# Antibody Fv mutants against an HTH marR-type domain-containing protein

Target, an HTH marR-type domain-containing protein from Actinomycetes: MTTTPTVNPQIIGQAENAHKPLMARVLAPTGLTFHQWVTLNLTAANGGTVERELLVGRLTGALKIDDSAALQAITGLIDSALLEAQPATVELTDAGQARYREIRASIDEVMARVYRDIPAEDLAAAGRVLTLITARLNAEAAA

Starting Fv, numbered sequentially along each chain: VH: QVQLVQSGPEVKKPGTSMKISCKASGFDLYGYTVQWVRQARGQRLEWIGWIGISYSIKNYAQKFQERVTITRDMSTSTAYMELSSLRSEDTAVYYCAALFQELVDIEYWGQGTLVTVSS VL: DIQMTQSPSSLSASVGDRVTITCRASQSISEYLNWYQQKPGRAPKLLIYAAEFLGSGVPSRFSGSGSGTDFTLTISSLQPEDFATYYCQQIDSEPYTFGQGTKLEIK

Modelled complex:
């Protein structure tokens, strides 16, 4: 008799921990830290241009790091010419866009093998559940 | 600036096909999923389907399954929707929307493309 | 397909009013419901996701609640820019169907 597993903190944590070595392998040849990758990814998620304070807030929220660590990741990418500072915003440079695509393609290649043959509706259902739980957990932590 | 730019309005005869482009301008569509909806005049929005980051991951509403093809071209940051065997009831404004897979609170929408099907 | 029924179909209100719009699903959709605002000639804009959470840049006068089959969108104090048509959409199962809309007009 098979029981249906349910989403829980241990399963979420184990899946995240299993992703970490693969992410480290993808990032190693790039020279980017994980925080720098997340910064690049969040900038792309905002259409390639984002208000600096919004980006800091998304970094601190997503990574659970302080403002100083978030600014350090942003500064590192500016120093590497992957981001460009403007008065109120940061922008992906052409080099930053190219690096983002390269890393995303490497991630997608690995994840295509890992996530193969899972029905699209199961992935969508899992995505909906994890999105809802994350929003609720963040609201609970802010209370 | 940062926007999705759709191809211009079309007037089509029944039984023909139409294909709408949806190009990211000021940003790269890489990392985004793209969905398509339509809205006939005075009617509700109607979901058509979507395409994921991988070309092989896509799904369509059953109503459109036999007539719709959604594709994307990573080199030009452009998504496409083609609808064949057009009927008068397909007259609508068609929208594309891009969602960054990890940030569900942000959606970018195209300006809409009016397609008129008349005999 | 899951049917989404909005109420009312239209309403008139004044700036400063509190407005409540409802959405009912033909079967339980948990909290998998979005709210959209659409102005004439414009694409929809995400207001609320997962029944209760604000979309990016959405003013705090908008709020959502509900679970299962009955959902509400509330605007606590109407502003001039809030006169639009509002749609709910379920994202529980494909096709991700929309309600028929609620048109909010100046009284």
């Amino acid at each position: 008799m098979t029981t249906t597993p349910t989403v829980n903190p241990q399963i979420i944590g184990q899946a995240e921990n299993a992703h970490k070595p693969l992410m480290a392998r993808v990032l190693a040849p790039t020279g980017l830290t994980f925080h720098q990758w997340v910064t690049l990814n969040l900038t792309a998620a905002n259409g390639g241009t984002v208000e600096r304070e919004l980006l800091v807030g998304r970094l601190t929220g997503a990574l659970k790091i302080d403002d100083s660590a978030a600014l350090q990741a942003i500064t590192g990418l500016i120093d590497s010419a992957l981001l460009e500072a403007q008065p109120a915003t940061v922008e992906l440079t052409d080099a930053g866009q190219a690096r983002y695509r390269e890393i995303r393609a490497s991630i997608d290649e690995v994840m295509a093998r890992v996530y193969r043959d899972i029905p699209a509706e199961d992935l969508a259902a899992a995505g909906r559940v994890l999105t809802l739980i994350t929003a609720r957990l963040n609201a609970e932590a802010a209370a | 600036q940062v926007q999705l730019v759709q191809s211009g309005p079309e007037v089509k005869k029944p039984g023909t096909s139409m294909k709408i482009s949806c190009k990211a301008s000021g940003f790269d569509l890489y990392g985004y999923t793209v969905q398509w909806v339509r809205q006939a005049r005075g009617q509700r929005l109607e979901w058509i389907g979507w395409i994921g980051i991988s070309y092989s991951i896509k799904n369509y509403a059953q109503k459109f399954q036999e007539r719709v093809t959604i594709t994307r071209d990573m080199s030009t940051s452009t998504a496409y929707m083609e609808l064949s065997s057009l009927r008068s009831e397909d007259t609508a404004v068609y929208y594309c929307a891009a969602l960054f897979q990890e940030l569900v609170d942000i959606e970018y929408w195209g300006q809409g493309t009016l397609v008129t099907v008349s005999s | 397909d899951i049917q989404m029924t909005q109420s009312p179909s239209s309403l008139s209100a004044s700036v400063g009013d509190r407005v409540t719009i409802t959405c009912r699903a033909s079967q339980s959709i948990s909290e998998y419901l979005n709210w959209y605002q659409q102005k004439p000639g414009r694409a929809p804009k995400l207001l609320i996701y997962a029944a209760e959470f604000l979309g990016s840049g959405v003013p705090s006068r908008f709020s959502g609640s509900g679970s299962g089959t009955d959902f509400t969108l509330t605007i606590s104090s109407l502003q001039p820019e809030d006169f639009a048509t509002y749609y709910c959409q379920q994202i529980d199962s494909e096709p991700y169907t929309f309600g028929q809309g609620t048109k909010l007009e100046i009284k």

All structures and binding effects were a model's predictions, not measurements.

## Heavy p.Asp28Val + heavy p.Tyr30Asn + light p.Phe53Asp

In CDR-H1, heavy Asp28 formed a salt bridge with target Arg101, while heavy Tyr30 contacted target Tyr100, Arg104 and Ala105. Light Phe53 (CDR-L2) lay against target Ala135 and Arg136. Compared with the starting design, this mutant showed a predicted loss of affinity. The salt bridge disappeared, heavy Asn30 retained only target Arg104, and light Asp53 hardly reached the target. Any of these losses could have contributed.

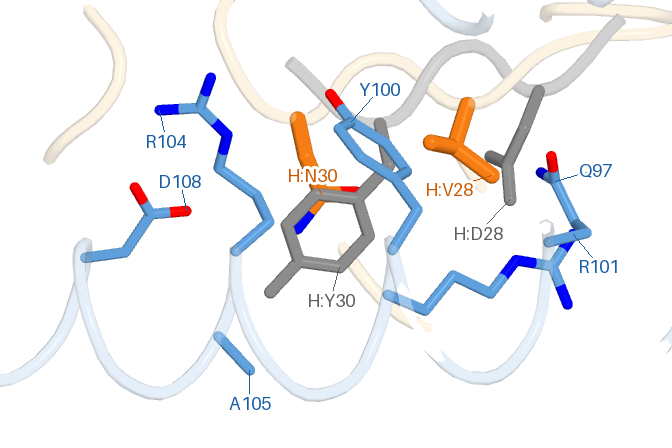
Heavy p.Asp28Val + p.Tyr30Asn near target Tyr100, Arg101 and Arg104, with old side chains gray, new ones orange and target residues blue. In every panel, a dashed line is a polar contact in that particular model; the text counts only contacts that most of the models share.

## Light p.Tyr32Glu

Light Tyr32 (CDR-L1) rested on target Arg128 and Leu132. The mutation made for a worse predicted binder. Glutamate kept the arginine contact but lost the leucine, suggesting that a complementary charge could not replace the ring's nonpolar surface.

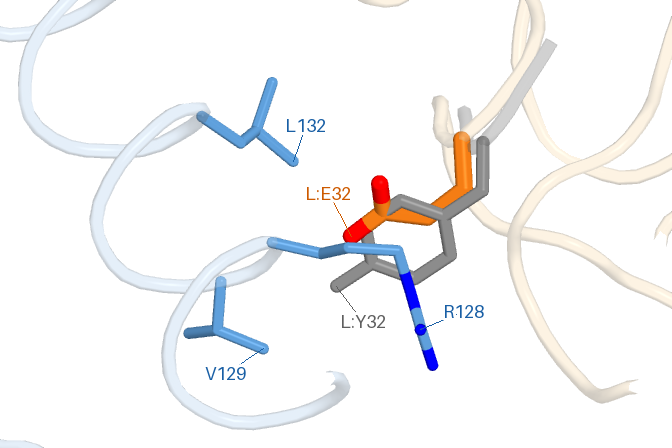
Light p.Tyr32Glu beside target Arg128, Val129 and Leu132.

## Light p.Ile91Thr

Light Ile91 (CDR-L3) made a backbone hydrogen bond to target Arg128. With threonine there, predicted binding was essentially unaffected. The bond persisted, as expected for a main-chain interaction.

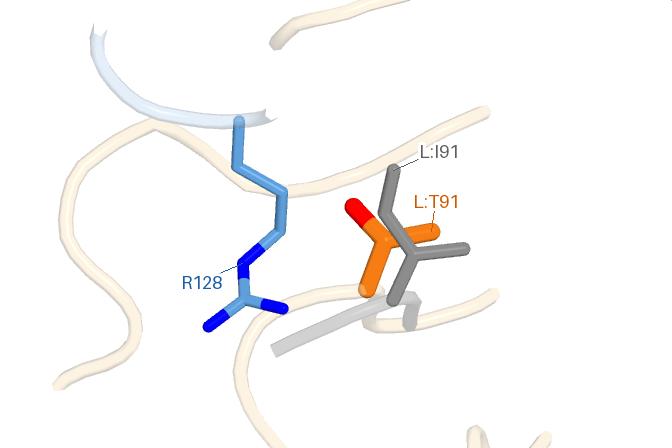
Light p.Ile91Thr beside target Arg128.

## Heavy p.Phe100Gln + light p.Tyr32Leu + light p.Ser56Arg

Heavy Phe100 (CDR-H3) packed against target Asn41 and Ala45, light Tyr32 covered target Arg128 and Leu132, and light Ser56 (CDR-L2) grazed target Arg58. Relative to the current lead, the mutant showed a large predicted loss of affinity. It could not be placed reliably on the target. Removing two interface rings and adding a positive charge near an arginine were plausible but inseparable causes.

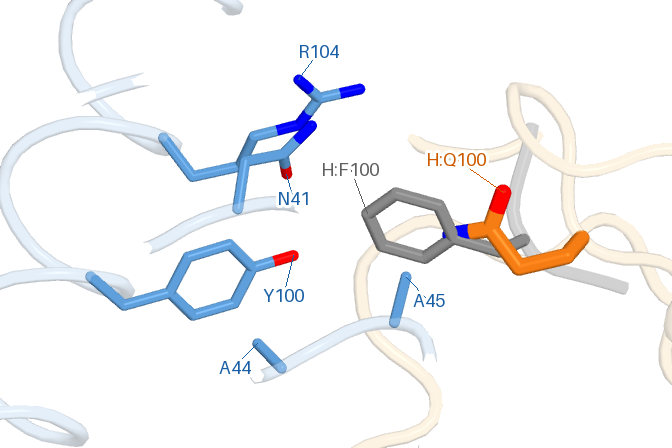
Heavy p.Phe100Gln near target Asn41, Ala44 and Ala45.

## Light p.Tyr32Leu

This mutation alone replaced the ring spanning target Arg128 and Leu132. It yielded a worse binder in the model. Leucine held target Leu132 but released Arg128, which light Tyr96 engaged instead. Glutamate and leucine thus each preserved half of tyrosine's role, implying that the ring's breadth mattered.

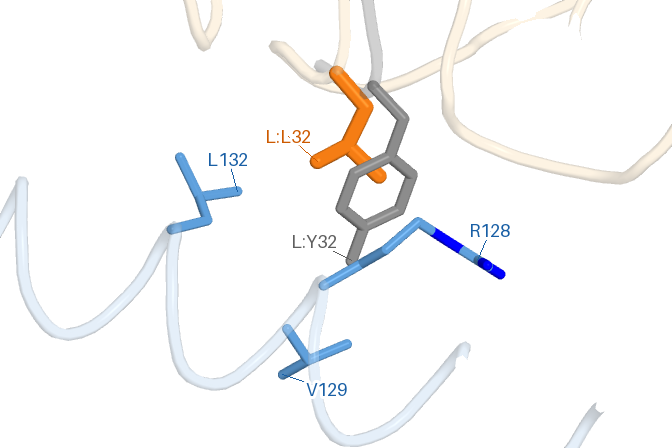
Light p.Tyr32Leu beside target Arg128 and Leu132.

## Heavy p.Gly31Phe

Heavy Gly31 (CDR-H1) only brushed target Tyr100 and Arg104. Phenylalanine left predicted binding about the same. The ring reached target Asn41, Ala44, Ala45 and Tyr100, but losses elsewhere, including the salt bridge from heavy Glu102 to target Arg104, may have offset this.

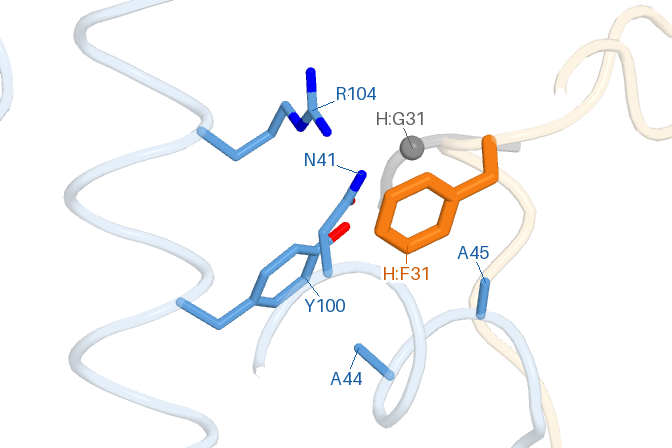
Heavy p.Gly31Phe near target Asn41, Ala44, Ala45 and Tyr100.

## Light p.Phe53Leu

Light Phe53 sat against target Ala135 and Arg136. Compared with the current lead, the leucine mutant showed little change in predicted affinity. Leucine only skimmed target Ala135, so the ring's packing apparently contributed little.

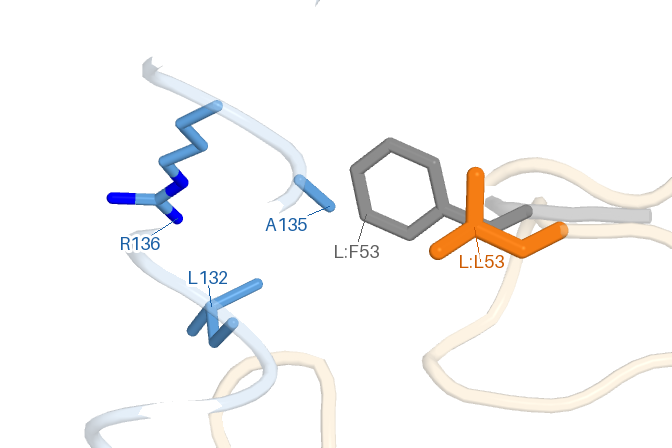
Light p.Phe53Leu near target Ala135 and Arg136.

## Light p.Tyr49Arg

Framework residue light Tyr49 made marginal contact with target Thr131 and Ala135. The mutation gave a largely unchanged predicted binder. Arginine found no stable partner, and shifts elsewhere seemed to cancel: heavy Ser54 gained a hydrogen bond to target Asp108, while heavy Asp105 lost its salt bridge to target Arg58.

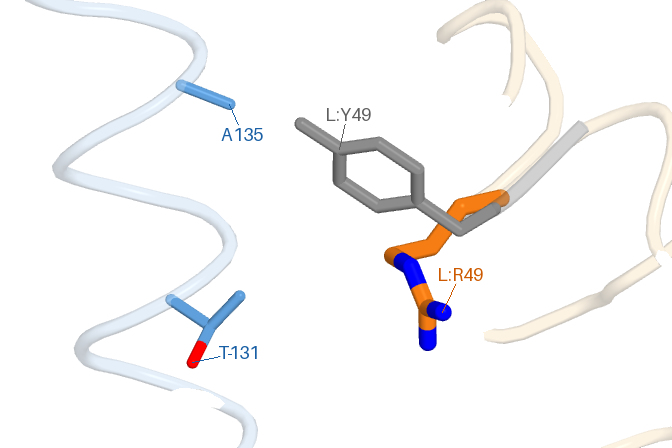
Light p.Tyr49Arg near target Thr131 and Ala135.

## Heavy p.Glu102Leu

Heavy Glu102 (CDR-H3) hydrogen-bonded to target Asn41 and paired with target Arg104. With leucine substituted, binding was predicted to improve, and this mutant became the current lead. Heavy Leu102 and Phe100 both packed against target Leu42, while heavy Asp28 took over the salt bridge to target Arg104. Covering nonpolar surface was probably worth more than glutamate's polar bonds, which came at the cost of desolvating a charge.

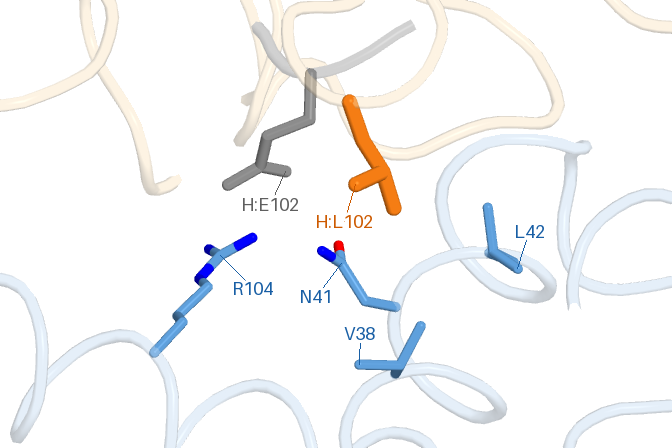
Heavy p.Glu102Leu among target Val38, Asn41, Leu42 and Arg104.

## Heavy p.Tyr30His + heavy p.Leu102Trp + light p.Phe53Trp

In the current lead, heavy Tyr30 packed against target Arg104 and Asp108, hydrogen-bonding to the latter. Heavy Leu102 touched target Leu42, and light Phe53 touched target Ala135 and Arg136. The mutant showed a predicted drop in affinity. Heavy His30 lost target Asp108, heavy Trp102 traded target Leu42 for Val38 and Ala62, and light Trp53 added target Ala139. Leaving target Leu42 may have been costly, although no mutation was isolated.

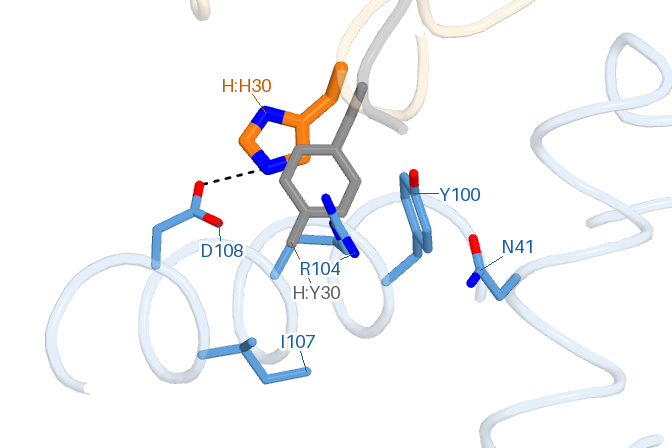
Heavy p.Tyr30His near target Arg104 and Asp108.

## Heavy p.Tyr30Lys + light p.Phe53Val

Heavy Tyr30 engaged target Arg104 and Asp108, and light Phe53 met target Ala135 and Arg136. The pair made for a poorer predicted binder. Light Val53 scarcely reached the target, heavy Lys30 contacted only target Arg104, and heavy Asp28 lost its bridge to that arginine. Charge repulsion between lysine and arginine was one possible cause.

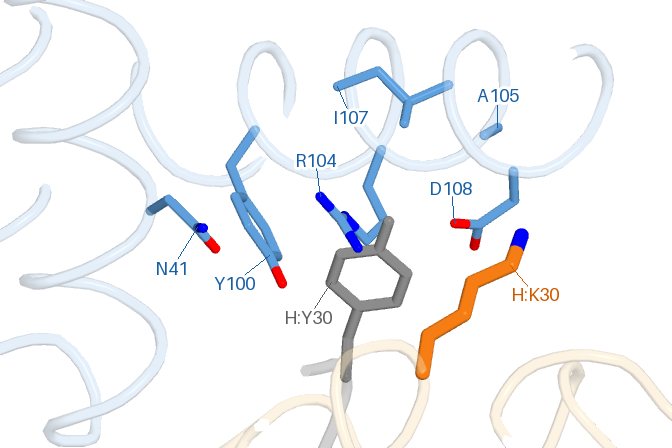
Heavy p.Tyr30Lys near target Arg104 and Asp108.

## Heavy p.Tyr30Phe + light p.Tyr32Glu

Heavy Tyr30 contacted target Arg104 and Asp108, while light Tyr32 spanned target Arg128, Val129 and Leu132. With both replaced, predicted binding was severely compromised. Heavy Phe30 exchanged the hydrogen bond for packing against target Trp37, Tyr100, Arg104 and Ile107, and light Glu32 kept only target Arg128. The glutamate, already unfavorable alone, probably explained part of the decline.

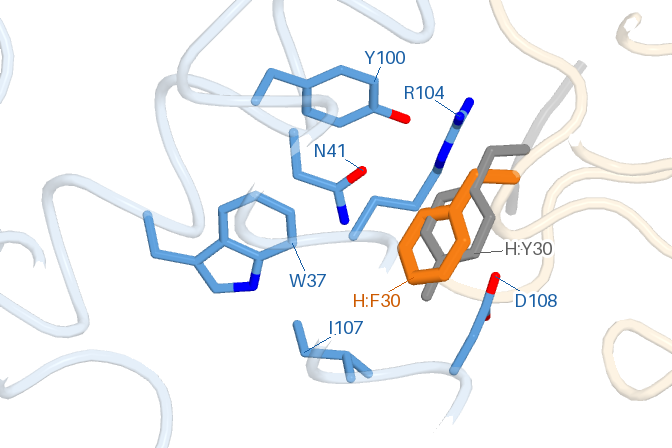
Heavy p.Tyr30Phe among target Trp37, Tyr100, Arg104 and Ile107.

## Heavy p.Tyr30Ser + heavy p.Tyr32Phe + light p.Asp92Gly

Heavy Tyr30 touched target Arg104 and Asp108, and heavy Tyr32 (CDR-H1) packed against target Ala45 and hydrogen-bonded to its backbone. Light Asp92 (CDR-L3) bound target Arg128 through its own backbone. The mutant showed a predicted gain in affinity and became the current lead.

Heavy Ser30 retained target Arg104, and light Gly92 preserved the backbone bond. Heavy Phe32 stayed on target Ala45, whose backbone now bonded to heavy Tyr108, and heavy Phe100 regained target Asn41. Smaller side chains may have let the loops seat better, but no single mutation could be credited.

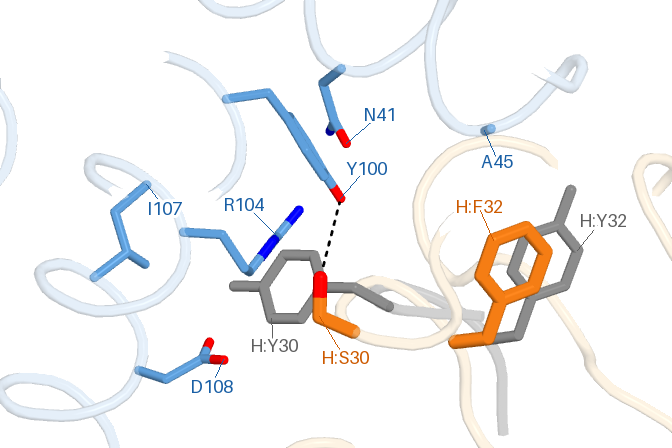
Heavy p.Tyr30Ser + p.Tyr32Phe near target Ala45, Arg104 and Asp108.

## Heavy p.Gly52Glu + heavy p.Gln101Asp

Neither heavy Gly52 (CDR-H2) nor heavy Gln101 (CDR-H3) had a persistent target contact. Together, the mutations produced a better predicted binder, which became the current lead. Neither new residue engaged the target, but heavy Ser54 hydrogen-bonded to target Asp108, and heavy Tyr55 packed against target Asp108 and Met111. The effect was presumably indirect, perhaps a repositioning of CDR-H2.

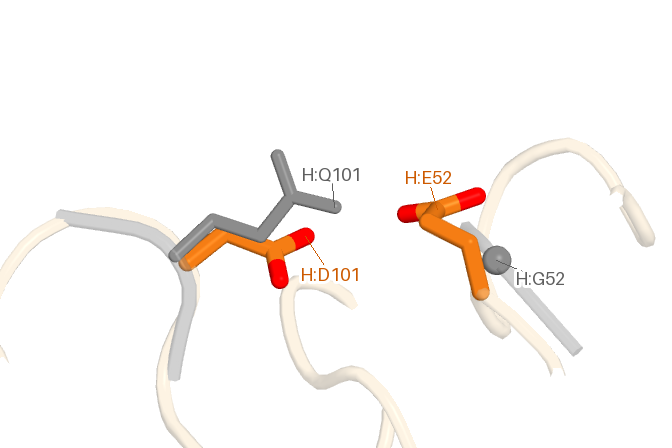
Heavy p.Gly52Glu + p.Gln101Asp, with no target residue close enough to draw.

## Heavy p.Phe32Met + heavy p.Ile106Leu + light p.Tyr96Gly

Heavy Phe32 rested on target Ala45, heavy Ile106 (CDR-H3) lay against target Arg58, and light Tyr96 (CDR-L3) grazed target Ala124 and Arg128. These mutations were predicted to weaken binding relative to the current lead. Both heavy-chain contacts became marginal, and light Gly96 made no lasting contact. Looser packing at one or more sites was the likely cause.

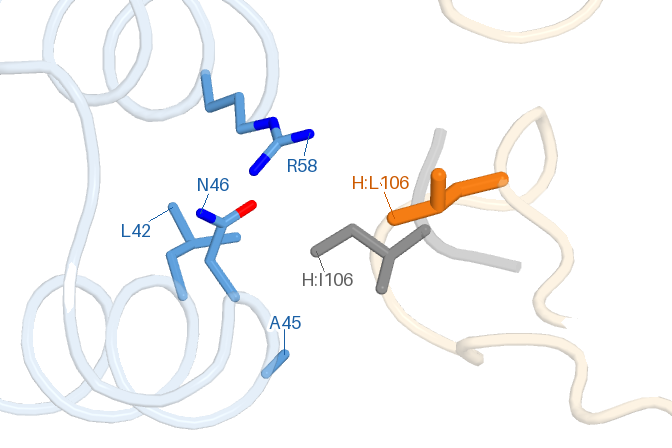
Heavy p.Ile106Leu near target Leu42, Ala45 and Arg58.

## Final design

The best design carried heavy p.Tyr30Ser + p.Tyr32Phe + p.Gly52Glu + p.Gln101Asp + p.Glu102Leu and light p.Asp92Gly. It was predicted to bind far better than the starting Fv, with a confidently modelled interface.

Final sequence: VH: QVQLVQSGPEVKKPGTSMKISCKASGFDLSGFTVQWVRQARGQRLEWIGWIEISYSIKNYAQKFQERVTITRDMSTSTAYMELSSLRSEDTAVYYCAALFDLLVDIEYWGQGTLVTVSS VL: DIQMTQSPSSLSASVGDRVTITCRASQSISEYLNWYQQKPGRAPKLLIYAAEFLGSGVPSRFSGSGSGTDFTLTISSLQPEDFATYYCQQIGSEPYTFGQGTKLEIK

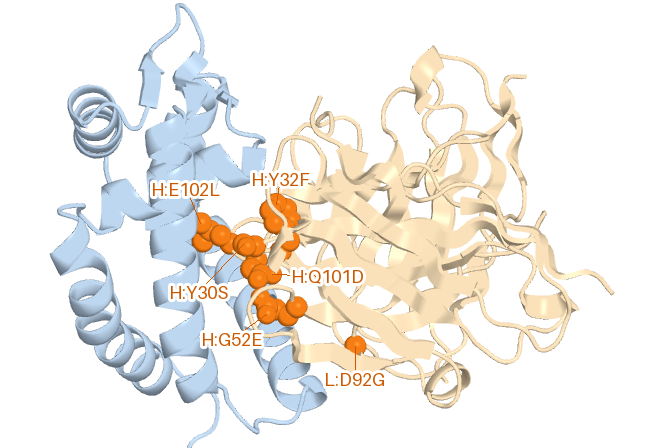
The final complex, with the target pale blue, the binder pale orange and side chains differing from the start as orange spheres.

## What the predictions favored

The predictions favored nonpolar packing around target Leu42, Ala45 and Arg58, supplied by heavy Phe32, Phe100, Leu102, Leu103 and Ile106. The clearest individual preferences were leucine over glutamate at heavy 102 and tyrosine at light 32, spanning target Arg128 and Leu132.

The best design also paired heavy Asp28 and light Glu31 with target Arg101 and Arg136, placed a small serine at heavy 30, and held target Asp108 and Met111 with heavy Ser54 and Tyr55. Acidic residues at heavy 52 and 101 were favored as a pair. Light 49, 53 and 91 tolerated the single substitutions tested, and the bond from light 92 to target Arg128 needed no side chain.

The predictions argued against glutamate or leucine at light 32. Less certainly, because these mutations came in combinations, they disfavored lysine at heavy 30, tryptophan at heavy 102, and removal of the rings at heavy 32 and 100.